Mutating a minibinder against an XRE family regulator

How can a small protein satisfy exposed backbone groups, hydrophobic side chains and acidic residues on one surface? This site on an XRE family transcriptional regulator from Sphingomonadaceae poses that problem to an 89-residue minibinder. All structures and outcomes here are computed predictions, and binding has not been measured.

Target sequence: MKTIYAACLSRLGLSQSEAASRHGVRIDTVKSWSAGRNPVPQGAWDDLRAYEAQIVDRSEGIREAWESNGEIREIVATWQDARGLMALADFVLNAPVRPG

Starting binder: SLREVTEEDLREFFEELARAAARLGVDLTYEILPPEPGSPNIRYRVTMTAGGEEIIVKGELPPIIREDMYEGFKKRMEYLLNVFAKRHQ

Modelled complex:
Amino acid sequence: MKTIYAACLSRLGLSQSEAASRHGVRIDTVKSWSAGRNPVPQGAWDDLRAYEAQIVDRSEGIREAWESNGEIREIVATWQDARGLMALADFVLNAPVRPG
Amino acid sequence: SLREVTEEDLREFFEELARAAARLGVDLTYEILPPEPGSPNIRYRVTMTAGGEEIIVKGELPPIIREDMYEGFKKRMEYLLNVFAKRHQ
């Protein structure tokens, strides 16, 4: 059974290892939360909300640049900064459709 | 656990991604970029084009990486492709 925590990781594009690093916990703790073996503390939910807010903020930056220049600029994505790719995806998902 | 990622591994993935993109009506090209001086990281640029729109992703990967982080990278690239493709259906 997929827990809500596990679904949130998937939605945010986070591996369990990346999630553990962001929470400052052992990966076994993230596995336990993902499997529903232990309750997820409020601080962990807050971490995910902050991570999502960072993705949205970067997505807004991409949108502002697109509206100002009419072009999507290169997005630098690194293995440590998954937020860049997810922000670009969020922008693509929500951007106005080009006319015709 | 850790795994090694070579330029060949990354090319293989991008070729698979390009084939998947073609099936979705997206033109995907990629380039492995020259390394930065003193860095072992593999640098790349991926370009997706459809419906008169273009997105460019430039990034890098260390040659030794945690397995789940490499799998996460691949999943995020696939997700981006699918969202871009759907926009142009």

Each mutant is compared with the parent, the best design so far, and its mutations are kept only if it ranks higher. Mutated residues belong to the binder, and the partners they contact belong to the target.

Q: What do G52P, K58R, E60Q and R87G do? Loop residue Gly52 has no steady partner, Lys58 and Glu60 pair with the target's strand backbone, and helical Arg87 hydrogen-bonds to the backbone of Val92, Ala95 and Pro96.

A: Predicted binding is greatly reduced. No reliable complex emerges. Losing Arg87's hydrogen bonds may contribute, but no mutation is isolated.

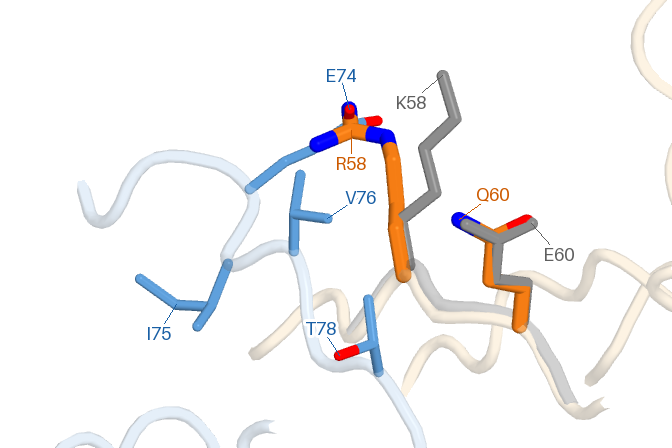
K58R and E60Q overlaid on the parent's pose near Glu74 and Thr78, with old side chains gray, new ones orange and target residues blue. Throughout, dashed lines are the polar contacts of just the one model drawn; the text follows the consensus of the predictions, so the two can differ.

Q: How do the strand mutations G59W and E60F fare? Gly59 grazes Ala77, and Glu60 makes backbone hydrogen bonds with Ala77 and Trp79.

A: The mutant ranks far lower, and its placement is uncertain. Two bulky rings may obstruct strand pairing.

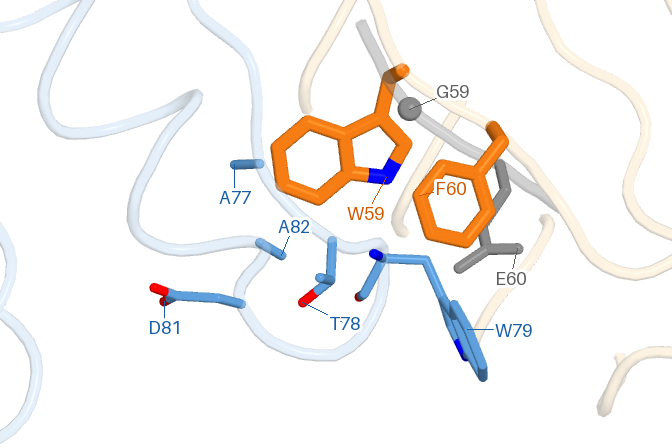
G59W and E60F beside target Ala77, Thr78 and Trp79.

Q: What follows from L61M, R66Q, L80H and R87L? Leu61 touches Trp79, Arg66 hydrogen-bonds to Ser17, Leu80 rests against Leu88 and Ala89, and Arg87 bonds to target backbone.

A: The modelled interface deteriorates sharply, leaving no dependable arrangement. Polar histidine may suit the hydrophobic patch poorly, and leucine cannot replace arginine's hydrogen bonds.

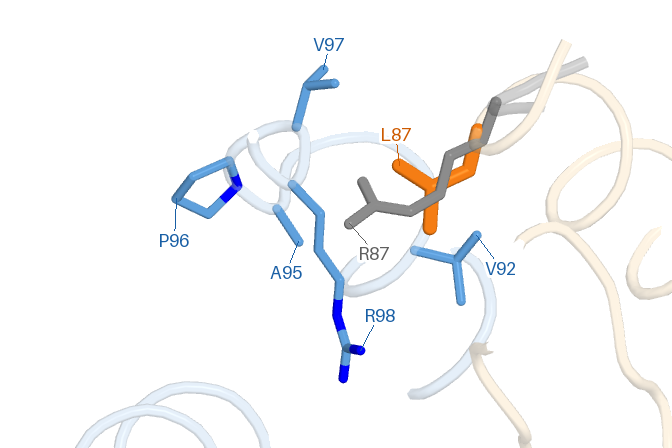
R87L overlaid on the parent's pose near target Val92 and Pro96.

Q: What about E53D and R87V? Strand residue Glu53 brushes Arg98, while Arg87 lies against Val92 and Ala95 and bonds to their backbone.

A: Predicted binding is essentially unchanged, so the parent stays. Asp53 forms a salt bridge with Arg98, and Val87 contacts Val92 and Leu93. These gains may offset the lost hydrogen bonds.

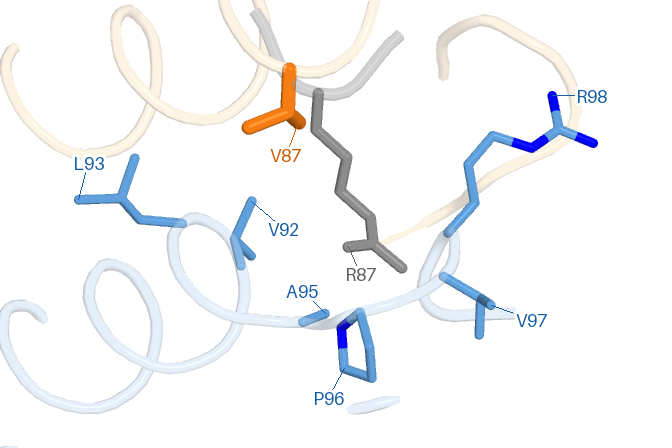
R87V beside target Val92 and Leu93.

Q: How do R45Y, R76V, L80Y and R87F compare? Arg45 grazes Glu74, while helical Arg76 bonds to Gly13's backbone and forms a salt bridge with Glu18. Leu80 and Arg87 meet the target helix around Ala89 and Val92.

A: This mutant is predicted to bind far worse and cannot be placed reliably. Losing the salt bridge or crowding the helix could be responsible.

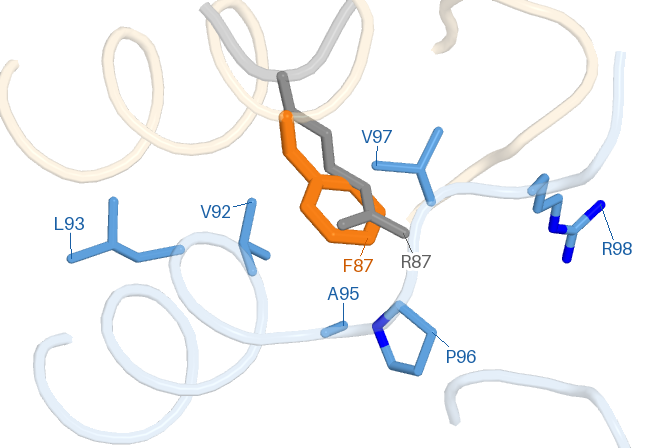
R87F overlaid on the parent's pose near target Val92 and Ala95.

Q: What is the effect of K58A and V83Q? Lys58's side chain lies along Glu74, and helical Val83 touches Val92 and Leu93.

A: Predicted binding is sharply reduced, with no convincing complex. Removing a positive charge near Glu74 and putting an amide against hydrophobic residues may both be costly.

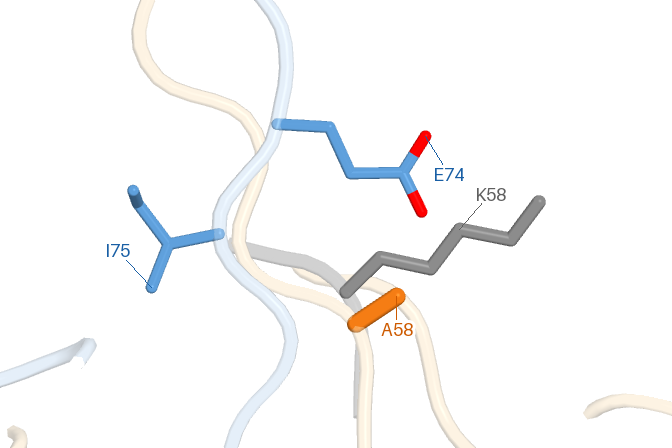
K58A beside target Glu74 and Ile75.

Q: How do I65L and R66E fare? On a short binder strand, Ile65 touches Trp79 and Arg66 hydrogen-bonds to Ser17.

A: The mutant ranks higher and becomes the parent. Leu65 has no steady partner, and Glu66 rests against Ser17. Binder Asp68 trades a hydrogen bond to Ser15 for one to Ser17, which binder Met69 now also touches. A better fit around that serine may explain the gain.

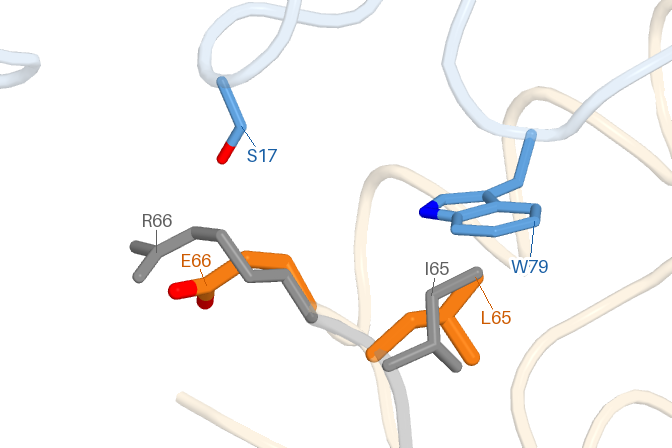
R66E and I65L beside target Ser17 and Trp79.

Q: What do E54I, E66N, L80F and R87K do? Strand residue Glu54 lacks a steady partner, Glu66 touches Ser17, Leu80 meets Leu88 and Ala89, and Arg87 bonds to target backbone.

A: Predicted binding is reduced. Ile54 grazes the loop around Ile72, Asn66 hydrogen-bonds to Ser17, and Phe80 also reaches Leu85 and Val92. Lys87 keeps only a Val92 contact, so the lost backbone bonds may outweigh the added packing.

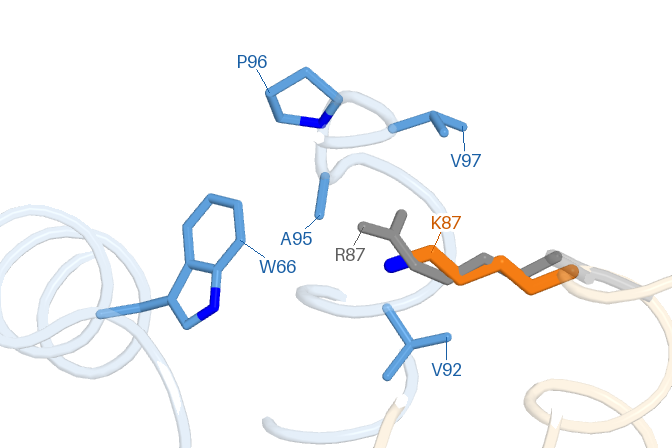
R87K beside target Val92, Ala95 and Pro96.

Q: What happens with N41D and R76Y? Loop residue Asn41 brushes Trp79, while Arg76 engages Gly13, Glu18, Ala82, Leu85 and Met86.

A: The mutant ranks far lower, without a trustworthy pose. Tyrosine cannot form the Glu18 salt bridge, a plausible cause, though N41D may contribute.

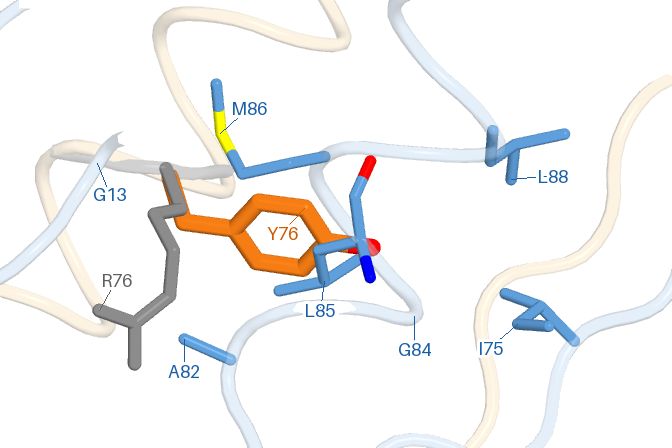
R76Y overlaid on the parent's pose near target Gly13, Ala82 and Met86.

Q: What about G59E and R87M? Gly59 grazes Ala77, and Arg87 bonds to the backbone of Val92, Ala95 and Pro96.

A: The modelled interface deteriorates. Glu59 contacts Ala77 and Thr78, while Met87 touches Val92 and Leu93 and makes a backbone hydrogen bond to Arg98. Strand pairing shifts and arginine's bonds disappear, and either could account for the decline.

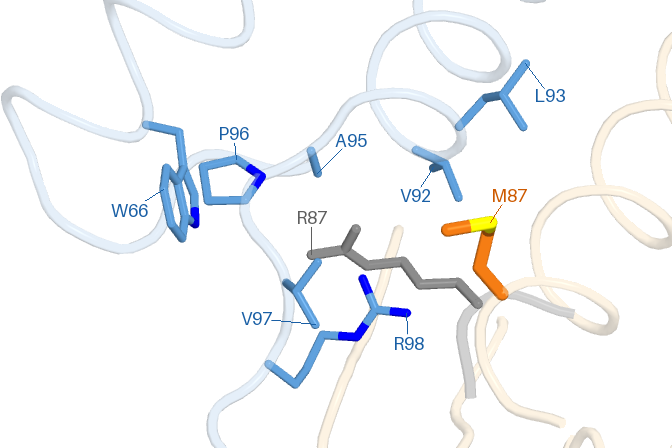
R87M beside target Val92, Leu93 and Arg98.

Q: How do the helix mutations L80Q and F84Y compare? Leu80 sits against Leu88 and Ala89, and Phe84 against Val92.

A: The mutant is predicted to bind much worse. Both positions keep their partners, and Gln80 adds a Leu85 contact and a hydrogen bond to Ala89's backbone. Burying polar groups probably costs more than that bond repays.

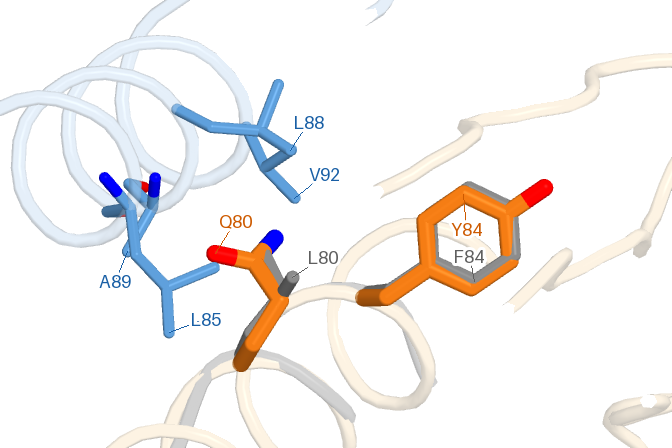
L80Q and F84Y beside target Leu88, Ala89 and Val92.

Q: What follows from G59S and E66I? Gly59 lightly touches Ala77, and Glu66 rests on Ser17.

A: Predicted binding is reduced. The contacts stay the same and do not explain why.

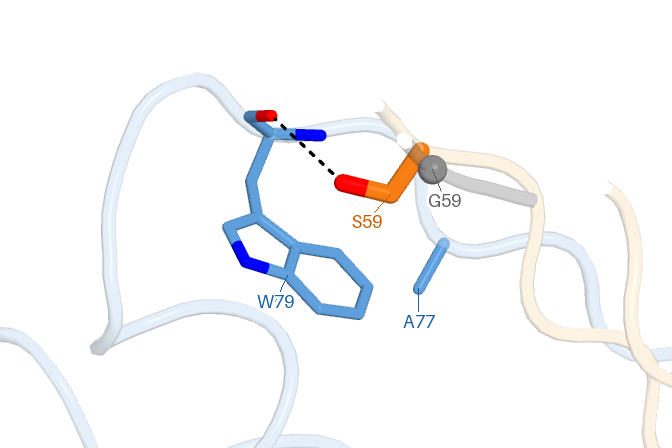
G59S beside target Ala77 and Trp79.

Q: What do E54K, I56Q, P62E and M77F do? Glu54 has no steady partner, and Ile56 touches Glu74 and pairs with Ile75's backbone. Loop residue Pro62 meets Trp79, and helical Met77 meets Leu85.

A: The modelled interface improves, and all four mutations carry forward. Lys54 makes backbone hydrogen bonds with Arg73 and Ile75, as Gln56 does with Ile75 and Ala77. Phe77 retains the Leu85 contact, while Glu62 leaves Trp79. Extended strand pairing may outweigh that loss, though no single mutation can be credited.

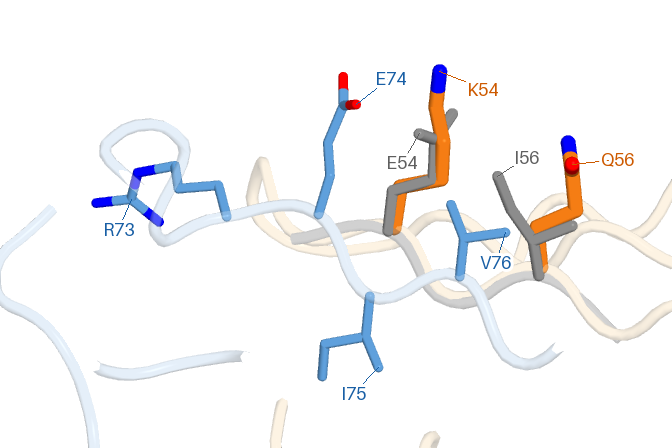
I56Q and E54K beside target Arg73, Glu74, Ile75 and Val76.

Q: How do D68M and F77V fare? On the binder helix, Asp68 hydrogen-bonds to Ser17 and the backbone of Gln16 and Ser17, and Phe77 touches Leu85.

A: The mutant ranks far lower, with no reliable docking. Methionine cannot reproduce aspartate's hydrogen bonds, and the smaller valine may leave a gap.

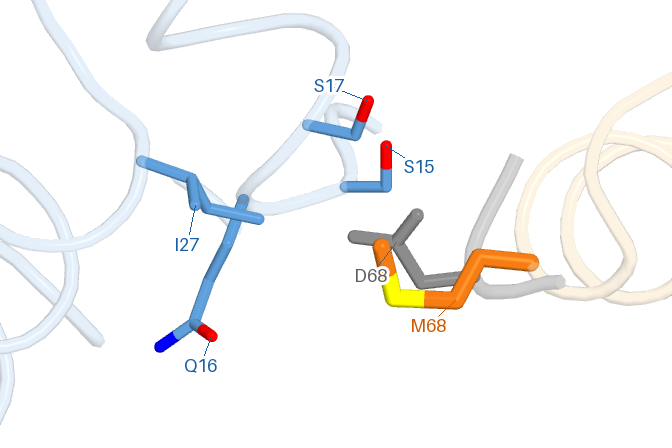
D68M beside target Ser15, Gln16 and Ser17.

Q: What is the effect of E53Q and M69I? Glu53 brushes Arg73 and Arg98, and helical Met69 lies against Ser17 and Glu18.

A: Predicted binding is greatly reduced. Gln53 grazes target Trp66, Ile69 keeps both partners, and binder Arg87 loses its bond to Pro96. Branched isoleucine may fit the helix poorly, but these modest contact changes hardly explain so large a drop.

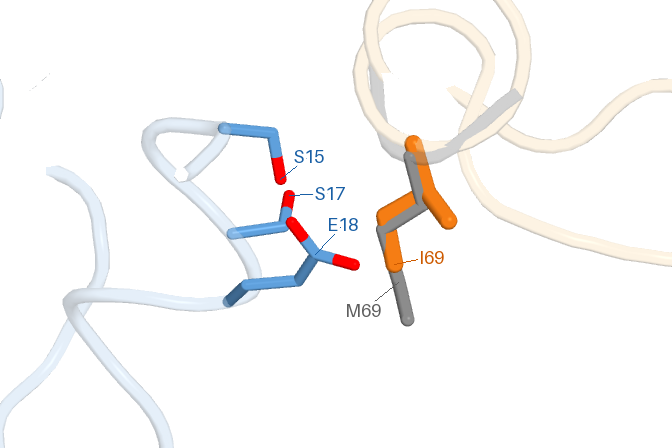
M69I beside target Ser15, Ser17 and Glu18.

Q: What happens with E53W and E62P? Glu53 only skims Arg73 and Arg98, and Glu62 has no steady partner.

A: Predicted binding is improved, and both mutations are kept. Trp53 nestles against target Trp66, Ile72, Phe91 and Ala95, while the restored Pro62 regains Trp79. Binder Arg45 gains a salt bridge with Glu74, and binder Ile55 contacts Ile72. Burying more hydrophobic surface at both ends of the strand probably helps.

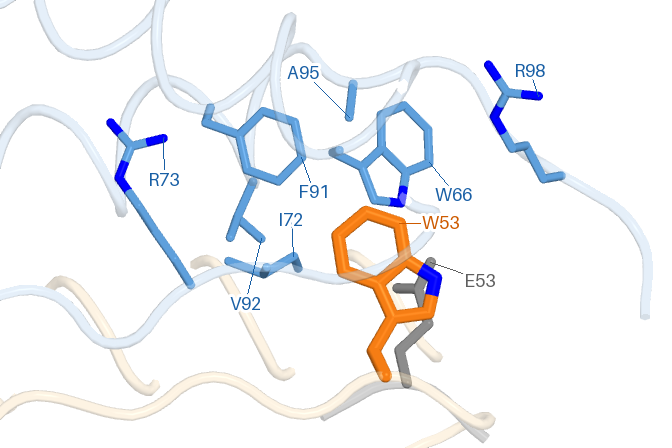
E53W beside target Trp66, Ile72, Phe91 and Ala95.

This last mutant is the best design overall and ranks far higher than the start, with a confidently predicted interface. It carries E53W, E54K, I56Q, I65L, R66E and M77F.

Final binder: SLREVTEEDLREFFEELARAAARLGVDLTYEILPPEPGSPNIRYRVTMTAGGWKIQVKGELPPILEEDMYEGFKKRFEYLLNVFAKRHQ

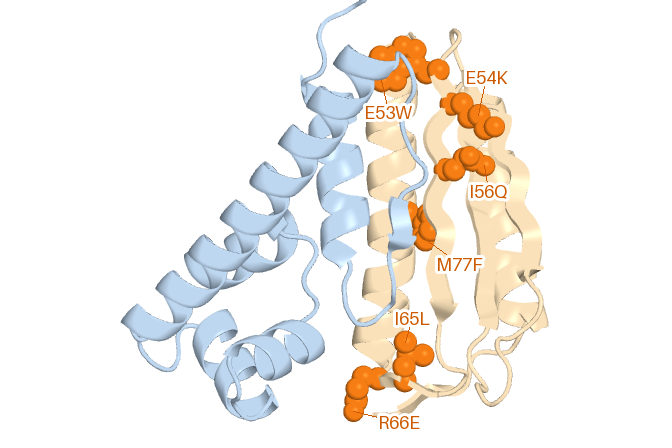
The final complex, with the target pale blue, the binder pale orange and side chains that differ from the start as orange spheres.

The predictions favor a binder strand that pairs with target Ile75 and Ala77 through positions 56 and 58, flanked by hydrophobic rings at Trp53 and Pro62. On the binder helix, they favor nonpolar side chains at 77, 80, 83 and 84, covering the target surface from Leu85 to Leu93. Polar anchors border this patch: binder Asp68 meets target Ser17, binder Arg76 pairs with target Glu18, and binder Arg87 bonds to target backbone, although valine is tolerated there alongside E53D.

Because every mutant combines mutations, the warnings are tentative. The predictions argue against replacing binder Gly59, placing polar groups at 80, 83 or 84, and removing the charged side chains at 68 and 76. Extra contacts alone do not ensure better predicted binding.